A leucine on one of the target's helices sits in the midst of the binding site, where side chains from both the loops and the framework of a nanobody gather around it. The target is a bacterial DUF5615 domain-containing protein, and the binder is a 119-residue VHH, numbered sequentially along its chain. All structures and binding effects described here are computed rather than measured, and may be mistaken.

Target sequence: MRLIVDAQLPRRLSIWFCSIGHDSIHTLNLPERNRTADNSVAKIADSDGRIVVTKDSDFLSLKLLTHSPQKLLFVSAGNLNNDSLLHMFESNIDIIEKLFLTFEIVEINASMVIGRNLD

Starting nanobody: QVQLVESGGGLVQAGGSLRLSCAASGYKSSDYVMGWYRQAPGKERELVAGIVVRTGKSYYADSVKGRFTISRDNAKNTVYLQMNSLKPEDTAVYYCAAIEISGSLRRYWGQGTQVTVSS

The predicted pose of the binder on its target:
């Protein structure tokens, strides 16, 4: 997968995606770093064919309103430390990949991984 | 069953103002994104402005930034679009939409209201 990890998620997650063979960047790698607006992140992601990875519900609202970003990995888990966050992704990465073959939105938390499409 | 009723459309001279209203009823959850969309003849329906009902976070198309303001009155379950400095290119049918943020991500549309801006 090609991914962009939003600033509210750790750079360590983006590094981990790369370590398992994915092409991931973090918003802190962008020229405006953590000041990059959500709609700018969505445009960059769509132009580069990247999935936006975020815990910010503003990205979900943006997708519902504008259909951008084209693909969204939404983390609805509460406050997790980095080890717990990475473990959650390690345990579920294969199902996440499979869900993105069919769905535009994949939601992940401690209890579930679910695919959703806009109605 | 969510129902949306738009009002406030009409004919106005360029440089004038209008205020659109969208009254929502019949919803079973408080978590919605609401938006105003417009469709000119022969064009695709496009987002004008959106608002997260719970938080008031708002989104604007670049073509209307600084001229239009979306707002909400949660006591009346109503969303407003204040349109200032109107231009002939703003001429369209304006539609209200409501989108569930959780569950099925279901989208609901109003019937539309005509806005015509004369030069």
């Amino acid at each position: 997968m090609r991914l962009i990890v939003d600033a509210q998620l750790p750079r360590r997650l983006s590094i981990w995606f790369c370590s398992i063979g994915h092409d991931s960047i973090h918003t802190l790698n962008l020229p405006e770093r953590n000041r990059t607006a959500d709609n700018s992140v969505a445009k960059i992601a769509d132009s580069d064919g990247r999935i936006v990875v975020t815990k910010d519900s503003d990205f979900l609202s943006l997708k519902l309103l504008t259909h951008s970003p084209q693909k969204l990995l939404f983390v609805s888990a509460g406050n997790l430390n980095n080890d717990s966050l990475l473990h959650m992704f390690e345990s579920n990465i294969d199902i996440i990949e499979k869900l993105f073959l069919t769905f535009e939105i994949v939601e992940i938390n401690a209890s579930m991984v679910i695919g959703r499409n806009l109605d | 069953q969510v129902q949306l009723v738009e009002s406030g459309g009409g004919l106005v001279q360029a440089g004038g103002s209008l205020r659109l209203s969208c009254a929502a009823s019949g919803y079973k959850s408080s978590d919605y994104v609401m938006g105003w969309y417009r469709q000119a003849p022969g064009k695709e329906r496009e987002l004008v402005a959106g608002i997260v009902v719970r938080t008031g976070k708002s989104y604007y198309a670049d073509s209307v930034k600084g001229r239009f303001t979306i707002s909400r009155d949660n006591a009346k379950n109503t969303v407003y679009l204040q349109m200032n400095s109107l231009k002939p290119e703003d001429t369209a049918v304006y539609y209200c939409a409501a989108i569930e943020i959780s569950g099925s991500l279901r989208r609901y549309w109003g019937q539309g209201t005509q806005v015509t801006v004369s030069s």

That leucine is target L65. Binder V33, L47 and Y59 rest against it, and binder Y37 hydrogen-bonds to its backbone. Its neighbour L64 meets I99 and L105 of CDR3, a loop that also reaches target R116, L118 and D119. Binder K57 forms a salt bridge with target D58. Every change below is in the binder, and each variant is built on and compared with the current lead, initially the starting design.

## Variant 1

V33->L + G50->Y + I101->L + R106->I is expected to reduce affinity sharply. Binder L33 extends to target L64, and Y50 settles on target S61 and L65, the very residues from which binder Y59 loses its packing. The added bulk may therefore displace a useful contact. Binder I106 also cannot keep the arginine's salt bridge to target D119, and a new backbone hydrogen bond from binder L101 to target R116 does not compensate.

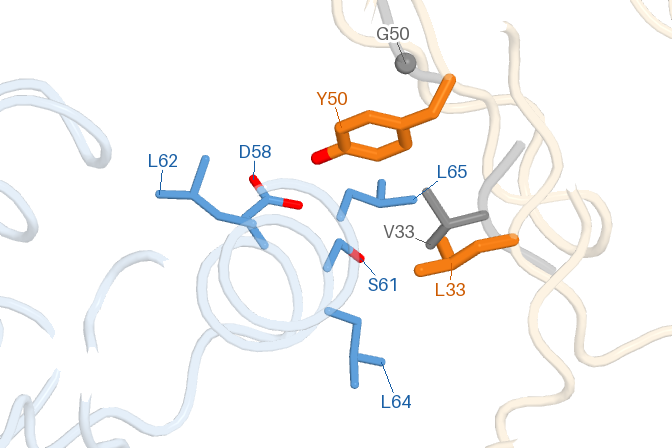
V33->L and G50->Y near target S61, L64 and L65, with old side chains in gray, new ones in orange and target residues in blue. The close-ups each come from a single predicted structure, whose polar contacts are dashed; a bond that most other predictions lack is treated as absent in the text.

## Variant 2

With I99->E + S104->K + R106->Y, the modelled interaction gets much weaker. No reliable binding geometry emerges, so only the old contacts offer clues. Glutamate puts a charge where binder I99 lay against the hydrophobic target L64, and tyrosine removes the positive partner of target D119.

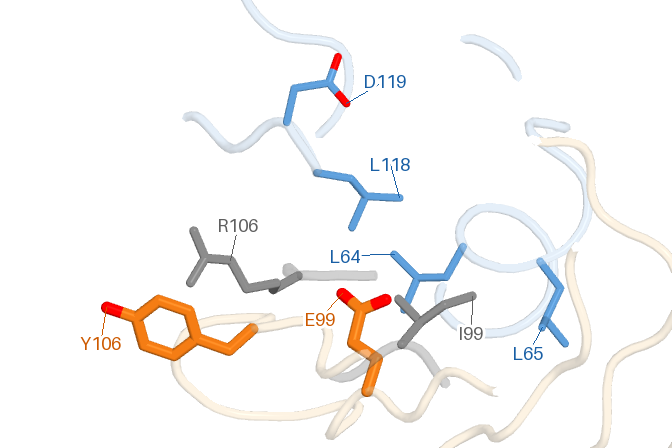
I99->E and R106->Y with target L64, L65, L118 and D119.

## Variant 3

The combination M34->F + T55->N + I101->T + S104->R is expected to enhance affinity, and it becomes the current lead. Binder T101 packs against target L64, which the larger isoleucine only grazed, while N55 comes within reach of target D58. Binder F34 and R104 remain marginal to the interface. The gain comes despite losing the salt bridge between binder R106 and target D119, and no single change can be credited.

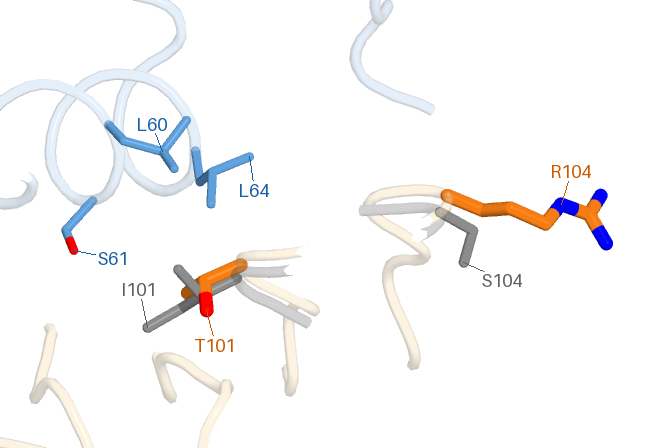
I101->T and S104->R, shown with target L60, S61 and L64.

## Variant 4

S30->N + L105->H + R107->T weakens the modelled interaction. Binder H105 keeps the leucine's contacts with target L64 and R116 and adds L60, but it brings a polar ring into largely hydrophobic surroundings. Binder T107 trades the arginine's hydrogen bond to the backbone of target L64 for a bond from its own backbone to target D119. Binder Y59 slips off target S61, and position 30 has no lasting contact.

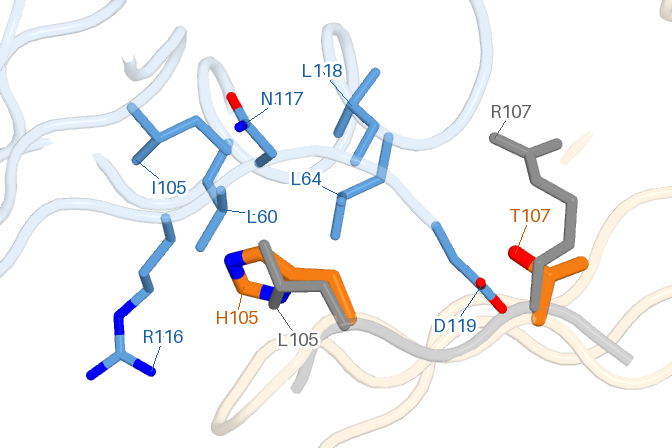
L105->H and R107->T among target L60, L64, R116 and D119.

## Variant 5

Predicted affinity falls with S58->L + L105->H + R107->T. Binder position 58 stays clear of the target, and the two CDR3 changes make the same contacts as in the previous variant. This time binder Y59 keeps its packing, which suggests that the cost lies in the shared pair.

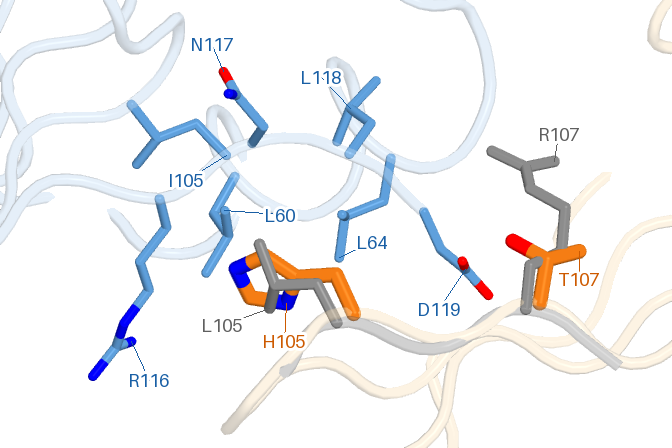
L105->H and R107->T beside target L64, R116, L118 and D119.

## Variant 6

Y59->F + S102->V + R104->P + L105->Y leaves predicted affinity about the same. Binder F59 still covers target S61, L62 and L65, but lacks the hydroxyl that bonds to the backbone of target D58 in the current lead. Binder Y105 spreads over target L60, L64, I105, R116 and L118 and hydrogen-bonds to target E107. The changes at binder 102 and 104 involve only glancing contacts, while binder K57 loses its salt bridge. Gains and losses may cancel, and the lead is unchanged.

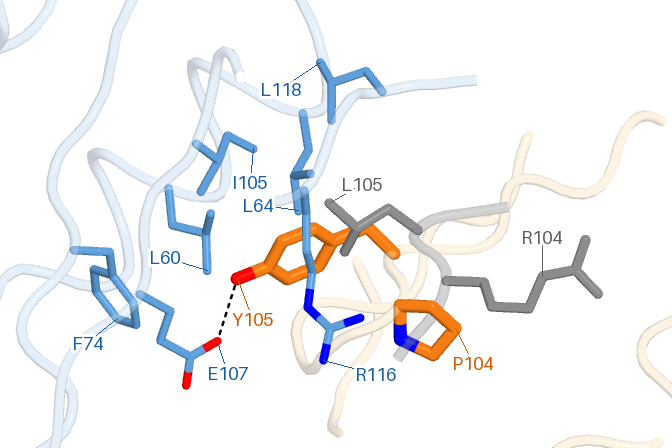
L105->Y and R104->P with target L60, L64, I105, E107 and R116.

## Variant 7

A large drop in affinity is predicted for G35->S + Y59->R + I99->T + L105->A. The complex has no dependable pose. In the current lead, binder Y59, I99 and L105 cover target L62, L64 and L65 between them, so making one charged and two smaller plausibly strips away much of the hydrophobic contact.

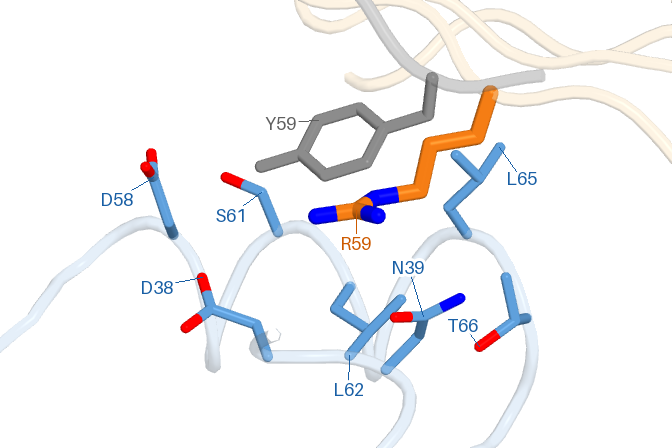
Y59->R near target D58, S61, L62 and L65.

## Variant 8

For R54->A + L105->H + R107->T, the modelled interaction gets weaker. Binder position 54 makes no sustained contact with either side chain. Binder H105 lies on target L64 and R116, and T107 again exchanges the bond to target L64 for one to D119. The pair has now fared poorly alongside three different peripheral changes, although its members have not been separated.

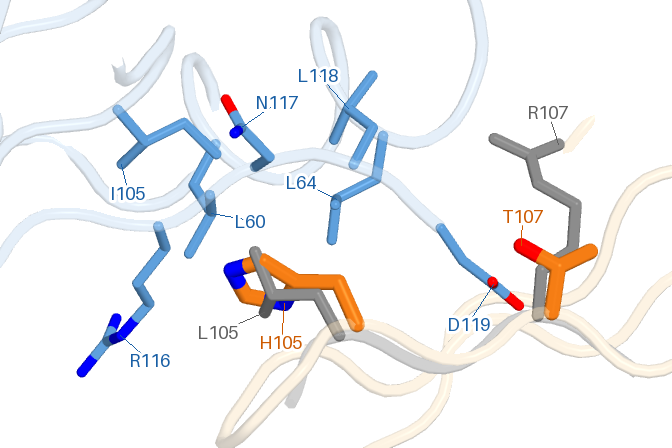
L105->H and R107->T, with target L64, R116 and D119 nearby.

## Variant 9

F34->N + G50->T + I99->L + L105->M is expected to reduce affinity greatly. Its placement on the target is too uncertain to read. Both CDR3 replacements remain hydrophobic, so shape may matter around target L64. Alternatively, threonine at binder 50 may crowd target L65, or asparagine at binder 34 may unsettle a position that normally faces the nanobody's core.

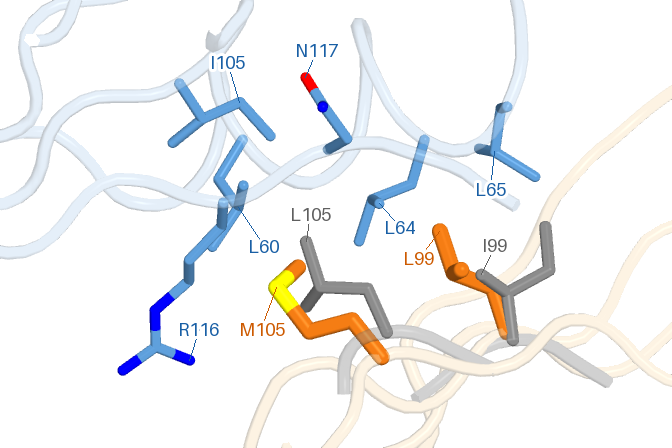
L105->M and I99->L, laid onto the earlier design's pose, beside target L60, L64, L65 and R116.

## Variant 10

The set S29->G + V52->P + E100->D + T101->I lowers predicted affinity. Binder I101 keeps the threonine's packing on target L64 and adds a backbone hydrogen bond to target R116, while D100 loses a faint contact with L64 and binder K57 no longer packs on target D58. These shifts do not clearly explain the decline. Glycine at binder 29 and proline at 52 could instead act by altering their loops.

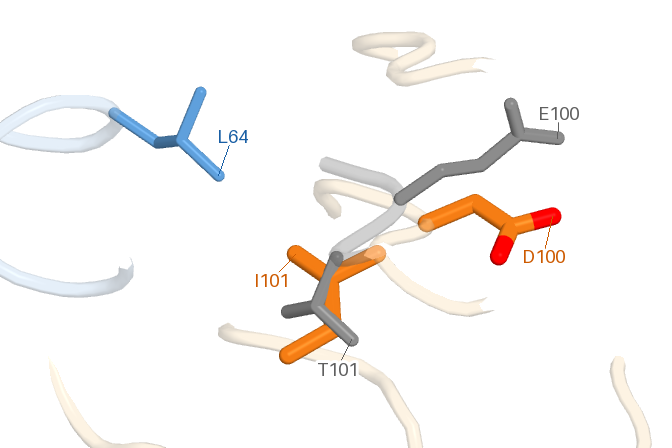
T101->I and E100->D next to target L64.

## Variant 11

With V52->A + E100->S + T101->I, the modelled interaction is essentially unchanged. Binder A52 and S100 only brush the target, as their predecessors did, and I101 takes over the contact with target L64. Binder L105 gains packing on target N117 and L118 without a net benefit. Isoleucine at binder 101 thus seems tolerable, and the lead stays as it is.

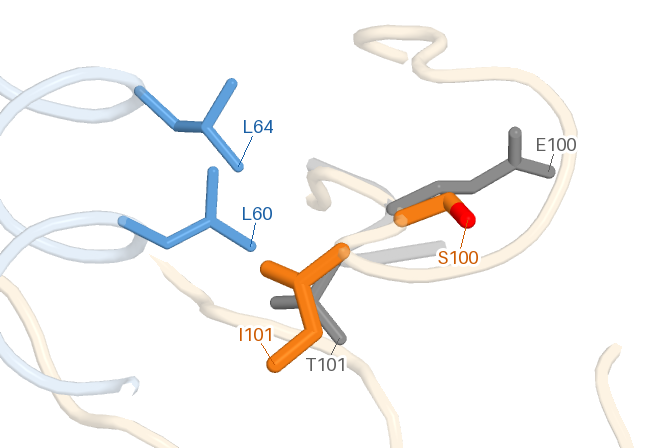
T101->I and E100->S with target L60 and L64.

## Variant 12

V33->F + T101->F + S102->Y makes the modelled interaction far weaker. No convincing pose is found. Binder V33 and T101 already sit against target S61, L64 and L65, so aromatic rings at these positions may simply be too large to let the surfaces close.

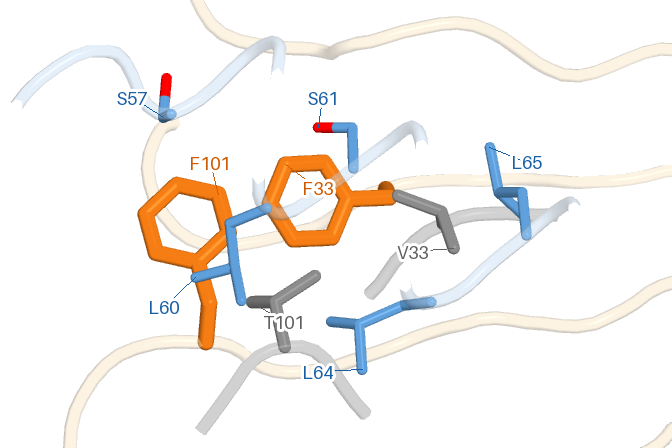
V33->F and T101->F near target S61, L64 and L65.

## Variant 13

Affinity is expected to rise with V52->A + S58->L + R107->T, which becomes the current lead. None of the new side chains holds the target firmly, and binder 107 gives up its bond to the backbone of target L64. The gains appear elsewhere: binder L105 forms a backbone-to-backbone hydrogen bond with target D119, binder R106 packs on that aspartate, and binder N55 bonds to target D58 as K57 loses its salt bridge. Variant 5 also carried L58 and T107, so histidine at binder 105 now looks the likelier liability there, though the two variants also differ at binder 52.

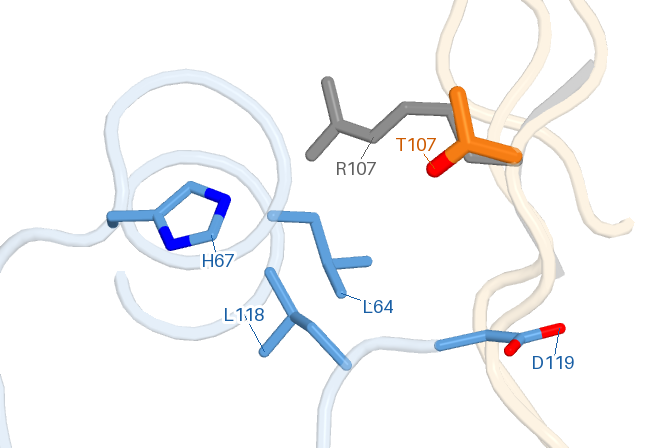
R107->T with target L64, H67, L118 and D119.

## Variant 14

S30->N + D31->N + Y32->W + L105->H is expected to reduce affinity. The CDR1 changes make no stable contact with the target. Binder H105 adds packing on target L60 but loses the backbone bond to target D119, and binder R106 loses the salt bridge it makes to D119 in this lead. Binder T107 bonds to that aspartate instead. The result strengthens the inference that histidine suits this spot less well than leucine.

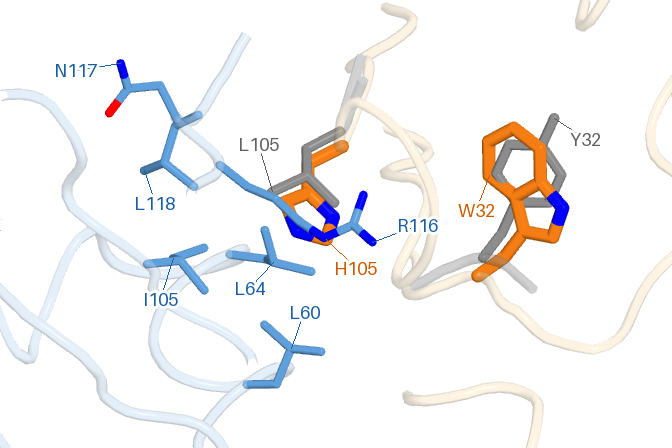
L105->H and Y32->W, shown with target L60, L64, I105 and R116.

## Variant 15

The modelled interaction weakens with S30->N + V33->L + S102->A + L105->Y. Binder Y105 reaches target L60 and I105 but forfeits the backbone bond to D119. Binder L33 extends to target L64, and, as in variant 1, binder Y59 suffers, here losing target L62 and its bond to the backbone of D58. Binder N55 also releases D58, although K57 regains its salt bridge. Leucine at binder 33 may be disturbing the neighbouring CDR2 contacts.

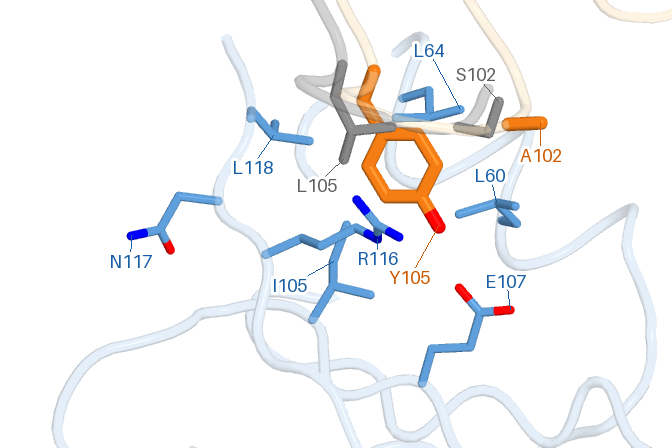
L105->Y and S102->A beside target L60, L64, I105 and R116.

## Variant 16

F34->H + N55->Y + G103->R + R106->L brings a steep fall in predicted affinity. Binder Y55 loses the hydrogen bond to target D58, and L106 loses both the packing and the salt bridge at target D119. Binder R103 no longer makes the glycine's backbone bond to target R116, perhaps because it restricts the loop or brings like charges together. Polar contacts thus disappear on both flanks of the site.

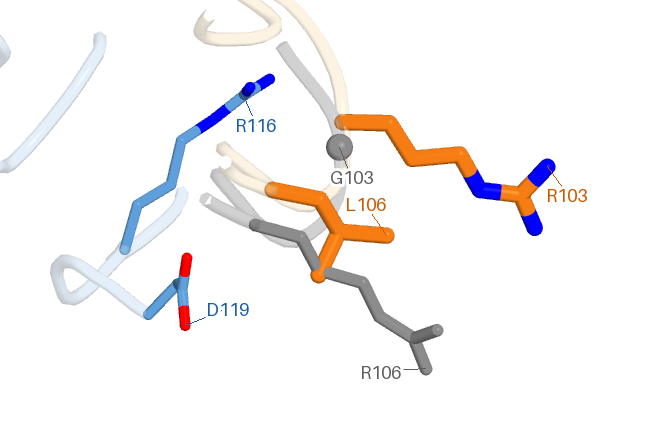
R106->L and G103->R with target R116 and D119.

## Variant 17

For A52->M + N55->L + R104->H + L105->S, the modelled interaction gets much weaker. Serine at binder 105 is too short to maintain the packing on target L64 and R116, and binder L55 cannot hydrogen-bond to target D58. Binder M52 moves onto target D58 and S61, possibly crowding binder Y59, which loses its hold on D58, S61 and L65. A restored salt bridge from binder K57 and a backbone bond from binder T101 to target R116 do not offset these losses.

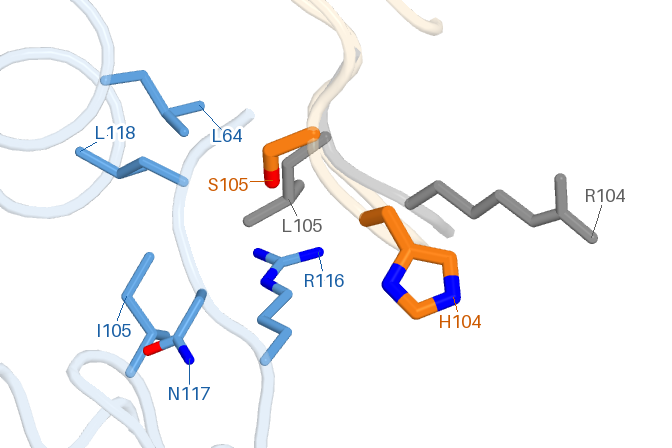
L105->S and R104->H near target L64, R116, N117 and L118.

## The final design

Variant 13 is the best design overall, with a confidently modelled interface and a predicted affinity far above that of the start. It carries M34->F + V52->A + T55->N + S58->L + I101->T + S104->R + R107->T.

Final nanobody: QVQLVESGGGLVQAGGSLRLSCAASGYKSSDYVFGWYRQAPGKERELVAGIAVRNGKLYYADSVKGRFTISRDNAKNTVYLQMNSLKPEDTAVYYCAAIETSGRLRTYWGQGTQVTVSS

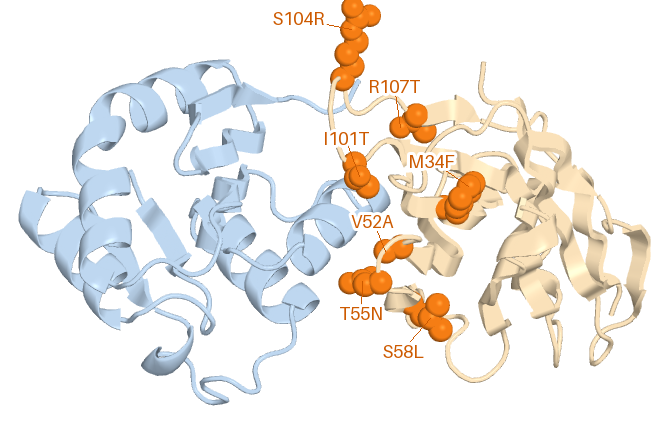
The final complex, with the target in pale blue, the binder in pale orange and the side chains that differ from the start as orange spheres.

The predictions favor a snug hydrophobic cover over target L64 and L65, with valine at binder 33, leucine at 47, isoleucine at 99 and an aromatic ring at 59, alongside the hydrogen bond from binder Y37. Threonine or isoleucine fits at binder 101. Leucine is the preferred residue at binder 105, against target L64 and R116, where tyrosine at best accompanies an unchanged result. On the flanks, the favored arrangement has binder N55 and the Y59 hydroxyl bonding to target D58, binder G103 offering its backbone to target R116, and binder R106 meeting target D119.

Because the changes come in groups, the cautions are inferences. The predictions argue against added bulk at binder 33 and 50, long side chains at 52, replacing I99, G103 or R106, and histidine or small residues at 105. Extra contacts are best avoided when they come at the expense of binder Y59 on the target helix or of the CDR3 hold on the target's C-terminal end.